The target was a putative signal peptide protein from Oliverunavirus.

Target sequence: MKFIIALIIGVLYAGNVTAQNQYVSTDNYGGLVHQYIEAAEILEEFQTLVVFDKACVSACTIYLSTEYTFPKCMKKGTIFGFHKPRFTKDTKVKDQNYLDLMIRAMWNSYPQPIKDYLTIHGWPEGNKYTIMLDKDMEGVLPYC

Starting nanobody, numbered sequentially along the chain: EVQLVESGGGLVQAGGSLRLSCVASGITLRFHAIAWYRQPPGNERDWVATIFMRAKNYADSVKGRFTVSRDNAKNTLYLQMNSLEPEDTATYYCWDYDNQIWGQGTLVTVSS

This is the structural model for those sequences.
Amino acid sequence: MKFIIALIIGVLYAGNVTAQNQYVSTDNYGGLVHQYIEAAEILEEFQTLVVFDKACVSACTIYLSTEYTFPKCMKKGTIFGFHKPRFTKDTKVKDQNYLDLMIRAMWNSYPQPIKDYLTIHGWPEGNKYTIMLDKDMEGVLPYC
Amino acid sequence: EVQLVESGGGLVQAGGSLRLSCVASGITLRFHAIAWYRQPPGNERDWVATIFMRAKNYADSVKGRFTVSRDNAKNTLYLQMNSLEPEDTATYYCWDYDNQIWGQGTLVTVSS
């Protein structure tokens, strides 16, 4: 069993000590999709509270998937950046069937308010983003 | 070291069924986008099916006949092939998009 993302916090009150674990995602600008999926699966297994702080962009938005039930909240002022999955420069086989599946899977995973926003404002390819401010995310996430 | 090992190929009559397996080591398959490809004799590799999380996609030529699935406990990808046709004759390969590696392949021959 891996414990690398679990934080046990003892609450020293009334003999009902509750172990809490949280993960703070600060200035997270994404990376490799499979690494974020692995992280999300670990967060799901442990029901880790995910705190979004400052920025959650690109592959970080996998943590917003409706397929995951781990608790989530955002700090005031956090921005969320969305763009379609894309091939990296290191991709040897640029299989459009894979990219199309990834695009469909990510779209279907987003909460409806995010889908509504991206429909109006665009869901760009490449290195551009559609930005949702914390105020735009109030229908999706509570504040911490 | 990441390895993908296919098995389950063989000779089957047209209209028959086979189930192919792809056992992975060095990765946890459920985190990866994994595909089946096939290479008919004397031809290029053709995409067959991809699984990513719960999402699946199929080539038009196999829709309704083939089903891709994954057993996370066994770290194994499956391709259930039903209503086989002679045109399905090929060497079938696993492909991991994230590590960009192939398995060694398993030969399927469908006789008429």

The structures and the direction of every change in binding were computed, and none was checked by experiment.

## Mutant 1: position 53

Changing M to G at position 53, in CDR2, was predicted to strengthen binding. The starting nanobody could not be placed reliably, whereas this mutant settled with G53 just grazing target I37 and Y68. Since glycine contributed so little contact, the gain probably came from removing an obstructing side chain or freeing the loop's backbone. This became the current lead.

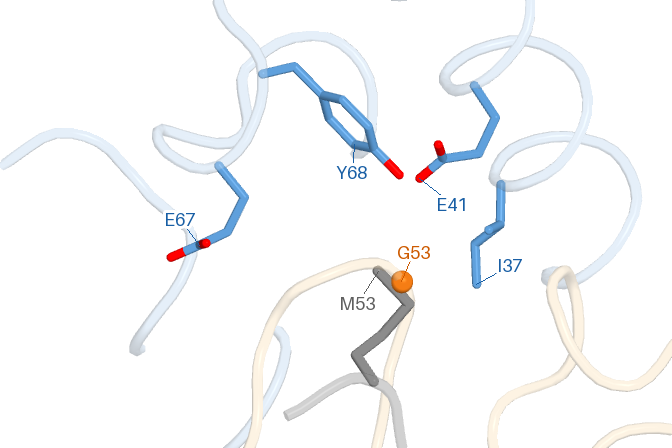
M to G at position 53, with the old side chain in gray, the new residue in orange, and target I37, E41, E67 and Y68 in blue. These views use one predicted model apiece and draw its polar contacts as dashes; only those that persist from model to model count as bonds in the text.

## Mutant 2: positions 31, 54 and 97

Together, F to L at position 31, R to S at position 54 and Y to F at position 97 were computed to be strongly unfavorable. In the lead, F31 lay against target H34, I37, E38 and E41, R54 formed a salt bridge with target E41, and Y97 touched target V33 and M102 while hydrogen bonding to the target's R86 backbone. The mutant had no dependable placement, and the loss could not be assigned to any one edit.

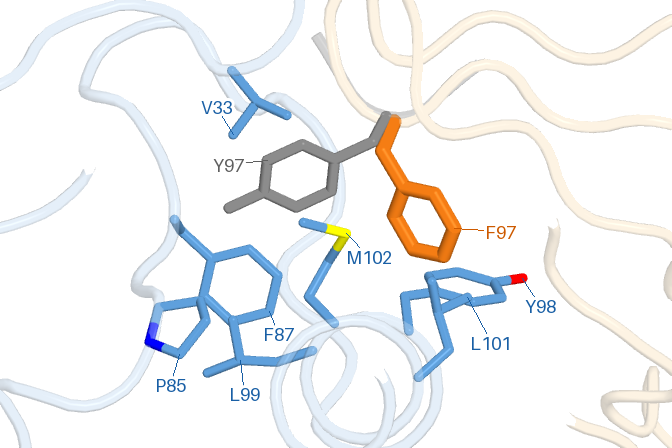
Y to F at position 97, overlaid on the lead's pose near target V33, Y98 and M102.

## Mutant 3: positions 33 and 53

Pairing A to K at position 33 with G to L at position 53 was predicted to weaken binding greatly. In CDR1, A33 had rested on target M102, so lysine may have brought a charge against a nonpolar surface, while leucine restored bulk at 53. Either could explain why no convincing complex emerged.

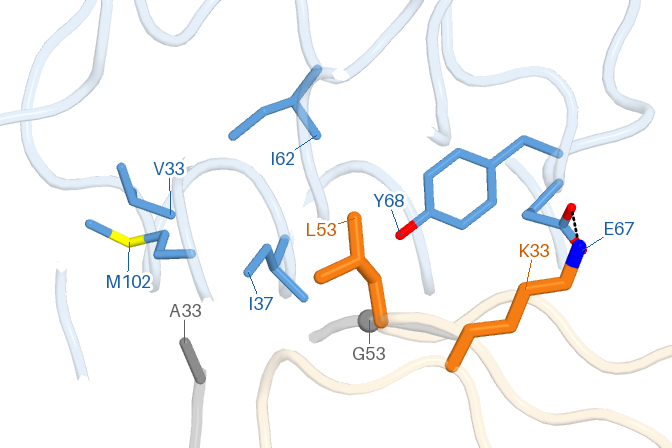
A to K at position 33 and G to L at position 53, with target V33, I37, Y68 and M102.

## Mutant 4: positions 54 and 100

The combination of R to H at position 54 and Q to T at position 100 was computed to be very unfavorable, leaving the binding mode unresolved. Histidine, shorter and mostly neutral, would be a poor substitute for arginine among target E41, E44 and E67. However, Q100 in CDR3 had contacted target T91, so its replacement may also have mattered.

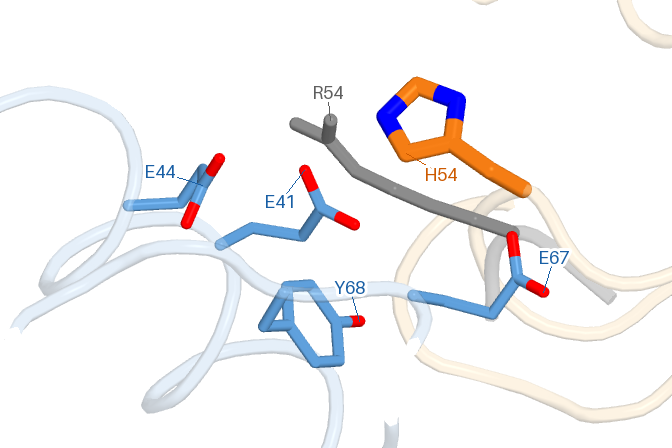
R to H at position 54, superimposed on the lead's pose beside target E41, E44, E67 and Y68.

## Mutant 5: positions 28, 58 and 98

Changing T to S at position 28, Y to T at position 58 and D to R at position 98 was predicted to weaken binding sharply, and no clear pose remained. The lead's T28 had no persistent contact, and its Y58 only brushed target R104. That left binder D98 as the likeliest loss: it had nestled against target L32, V33 and H34 and hydrogen bonded to H34, an arrangement a long, positive arginine would struggle to reproduce.

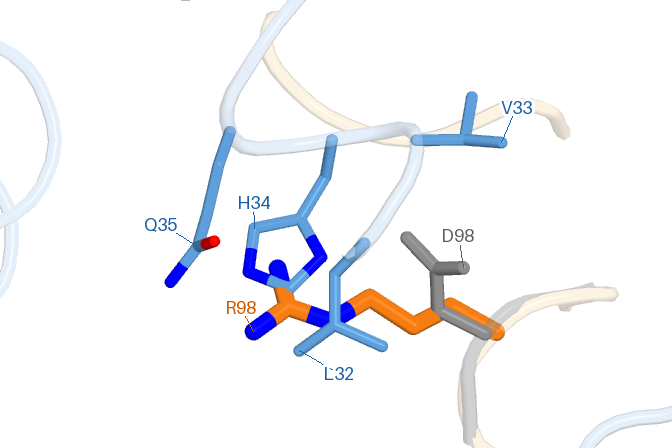
D to R at position 98, overlaid on the lead's pose with target L32, V33, H34 and Q35.

## Mutant 6: position 53

On its own, G to V at position 53 was computed to be unfavorable. With a branched side chain where glycine had skimmed target I37 and Y68, the nanobody no longer docked convincingly. Like the original methionine, valine suggested that there was little room here.

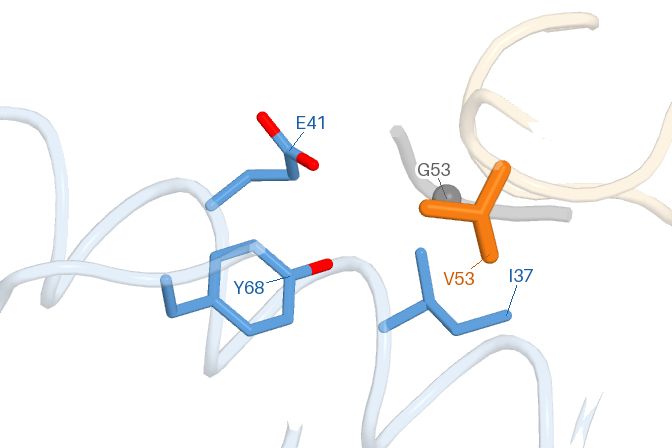
G to V at position 53, near target I37, E41 and Y68.

## Mutant 7: positions 26, 31 and 97

The edits G to A at position 26, F to S at position 31 and Y to W at position 97 left predicted binding about the same. Position 26 stayed out of steady contact. Binder S31 kept the phenylalanine's contacts with target H34, I37 and E38, lost E41 and added a hydrogen bond to E38. In a shifted pose, W97 lay on target V93, D95 and Y98 instead of V33 and M102.

Elsewhere, binder Y37 gained a hydrogen bond to target D95, while binder R30 lost its salt bridge to target E41. Gains and losses apparently cancelled, and the current lead was retained.

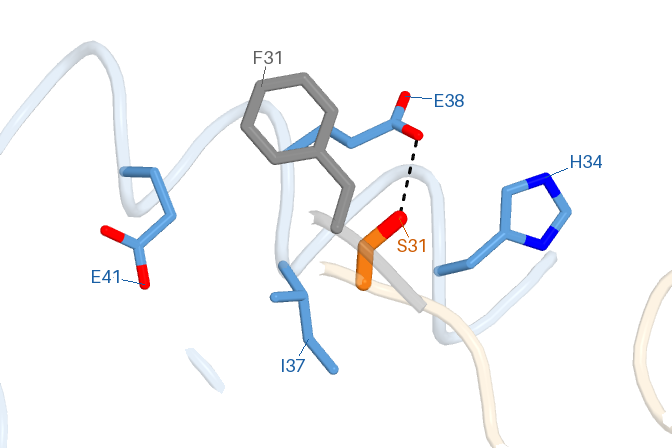
F to S at position 31, with target H34, I37, E38 and E41.

## Mutant 8: position 30

A single edit, R to Y at position 30, was predicted to weaken binding severely. This CDR1 arginine had paired with target E41, and with tyrosine the model found no trustworthy pose. An uncharged ring cannot form that salt bridge, which suggested that positive charge mattered here.

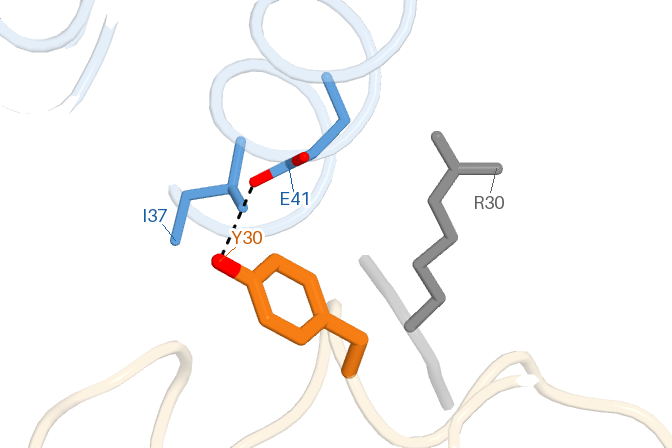
R to Y at position 30, beside target I37 and E41.

## Mutant 9: positions 30, 32 and 58

Combining R to E at position 30, H to N at position 32 and Y to F at position 58 was computed to be highly unfavorable, with no well-defined complex. Glutamate at 30 would be expected to repel target E41, the arginine's former partner. Binder H32 had also leaned on target H34, and Y58 lightly on target R104, so the charge reversal was a plausible but unproven cause.

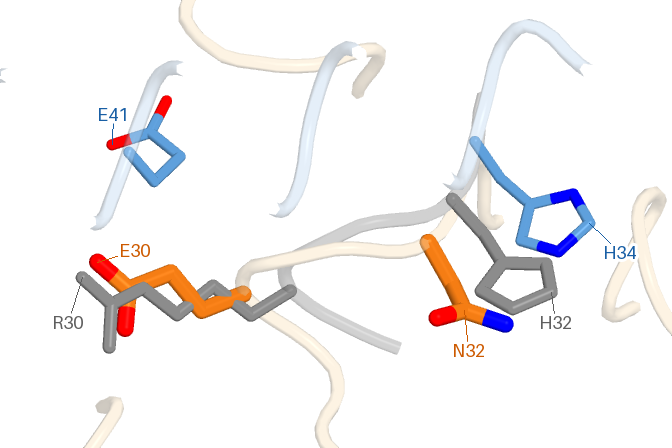
R to E at position 30 and H to N at position 32, with target H34 and E41.

## Mutant 10: positions 97 and 100

In CDR3, Y to L at position 97 and Q to L at position 100 were predicted to weaken binding greatly. The tyrosine had contacted target V33, M102 and the R86 backbone, and the glutamine target T91. Both polar groups were gone, but without a reliable pose the contacts could not show which edit did the damage.

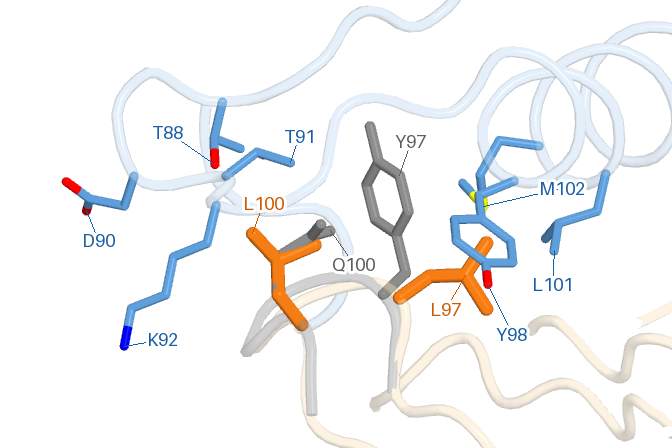
Y to L at position 97 and Q to L at position 100, placed on the lead's pose near target T91, Y98 and M102.

## Mutant 11: position 53

The edit G to N at position 53 was computed to be unfavorable. Asparagine gained a hydrogen bond to target E67, but the nanobody shifted: its A33, Y37 and W47 left target M102, Y98 and L101 for target Y98, D95 and N97, respectively. The new polar contacts may not have repaid the lost hydrophobic packing. Glycine stayed.

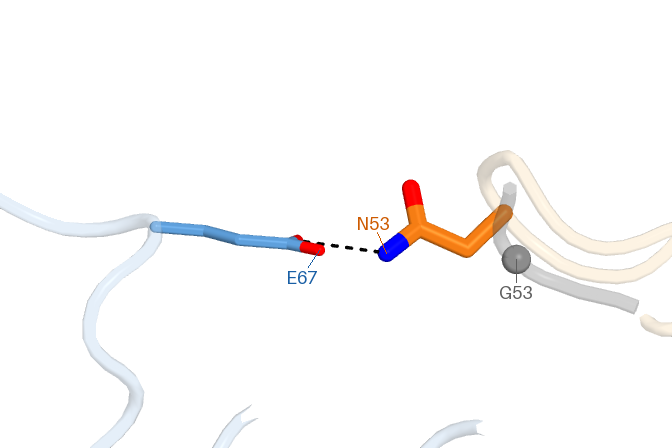
G to N at position 53 beside target E67, with the previous binder superimposed on the new pose.

## Mutant 12: positions 55 and 58

In CDR2, A to L at position 55 and Y to W at position 58 were predicted to strengthen binding. Alanine had scarcely reached target E67, whereas leucine packed among target Y68, A105, M106 and S109, a largely nonpolar patch suited to it. At 58, a glancing contact with target R104 became a hydrogen bond from the binder's backbone.

The pose moved too, taking binder R30's salt bridge from target E41 to E45 and loosening CDR1's hold on target H34 and I37. Leucine offered the clearer explanation, though neither edit was tested alone. Both entered the current lead.

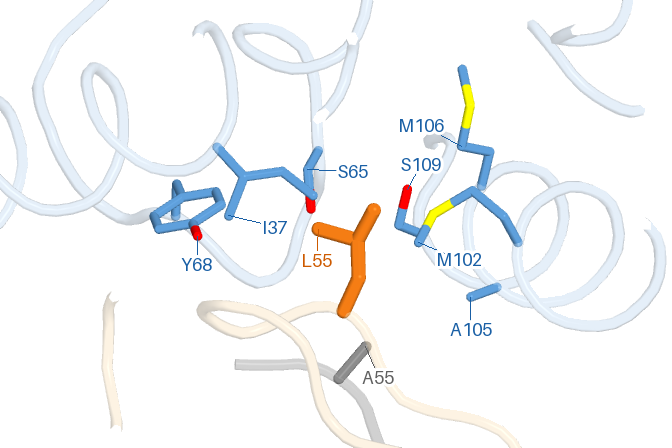
A to L at position 55, among target I37, Y68, A105, M106 and S109.

## Mutant 13: positions 57, 97 and 99

Together, N to D at position 57, Y to G at position 97 and N to A at position 99 were computed to be strongly favorable. Binder N57 had hydrogen bonded to target N108 and the L101 backbone; aspartate exchanged those bonds for a salt bridge with target R104. Glycine at 97 gave up most of the tyrosine's contact with target Y98, but binder W95 now packed there, and binder F52 and D98 reached target V33 and H34, respectively. Position 99 made no lasting contact before or after.

Charge pairing and a more accommodating CDR3 may both have helped. All three edits were carried forward.

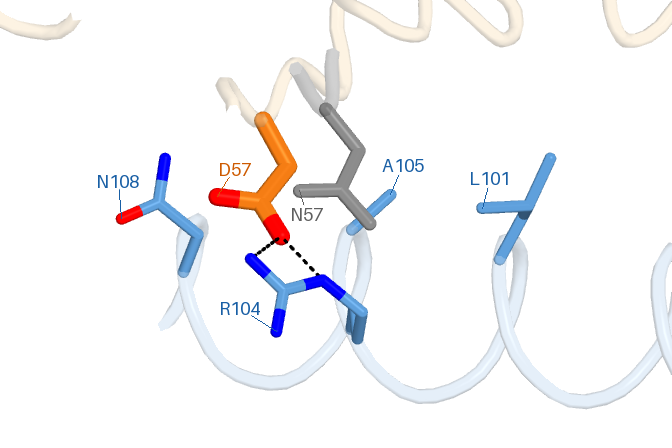
N to D at position 57, with target L101, R104, A105 and N108.

## Mutant 14: position 54

Changing R to Y at position 54 was predicted to weaken binding. Tyrosine preserved the backbone hydrogen bonds to target E41 and Y68 and the packing against target E44, E67 and Y68. It lost the salt bridge to E44 and the hydrogen bond to the E67 backbone, implying that this acidic site needed arginine's charged tip as well as its bulk. The current lead kept R54.

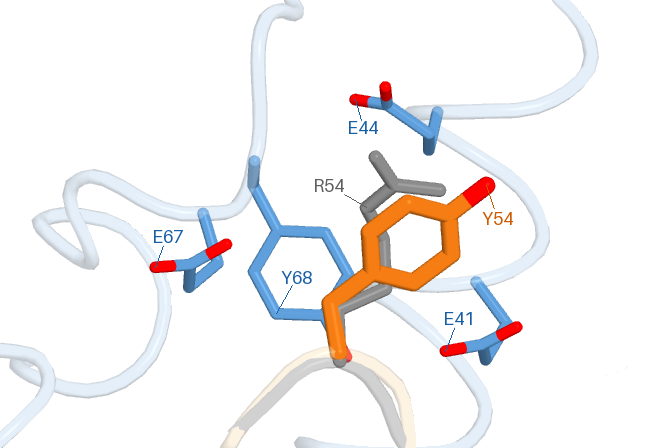
R to Y at position 54, among target E41, E44, E67 and Y68.

## Mutant 15: position 33

The edit A to L at position 33 was computed to be favorable. Alanine had touched only target Y98, while leucine extended to target L101 and M102 as well. Fuller coverage of this hydrophobic helix face apparently outweighed a lost contact between binder D98 and target H34, and the edit was kept.

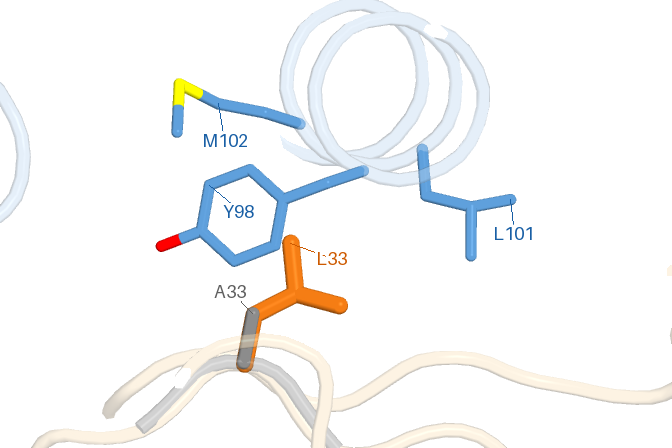
A to L at position 33, against target Y98, L101 and M102.

## What the predictions favored

Mutant 15 was the best design overall, with predicted binding far stronger than at the start. It carried L33, G53, L55, D57, W58, G97 and A99.

Final sequence: EVQLVESGGGLVQAGGSLRLSCVASGITLRFHLIAWYRQPPGNERDWVATIFGRLKDWADSVKGRFTVSRDNAKNTLYLQMNSLEPEDTATYYCWDGDAQIWGQGTLVTVSS

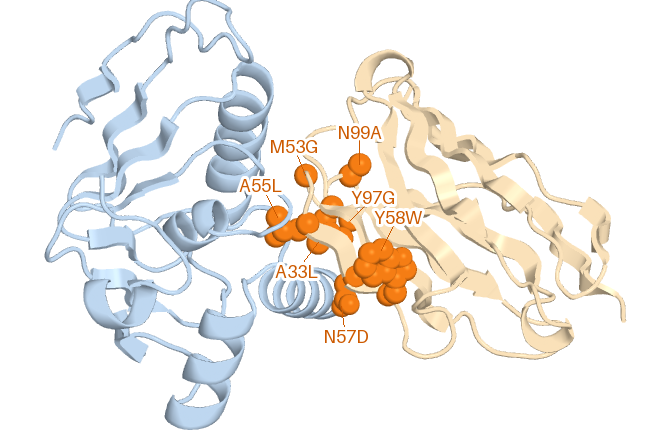
The final complex, with the target in pale blue, the binder in pale orange and side chains that differ from the start as orange spheres.

The predictions favored a binder that matched the target's charges: arginines at 30 and 54 facing target E41, E44 and E45, supported by framework R70, and aspartate at 57 facing target R104. They also favored nonpolar side chains on the helices, with binder L33 on target Y98, L101 and M102, and binder L55 among target I37, Y68, A105 and M106. The binder's aromatic F31, W47, F52 and W95 extended the packing, while its Y37, D98 and Q100 hydrogen bonded to target N97, Y98 and D95, respectively. Support for binder L55, D57, W58, G97 and A99 came only from combined edits.

The clearest things to avoid were trading either R30 or R54 for tyrosine and adding a side chain at 53, where glycine outperformed everything tried. Negative charge at 30 and positive charge at 33 or 98 also looked unfavorable in the models, although each was seen only alongside other edits.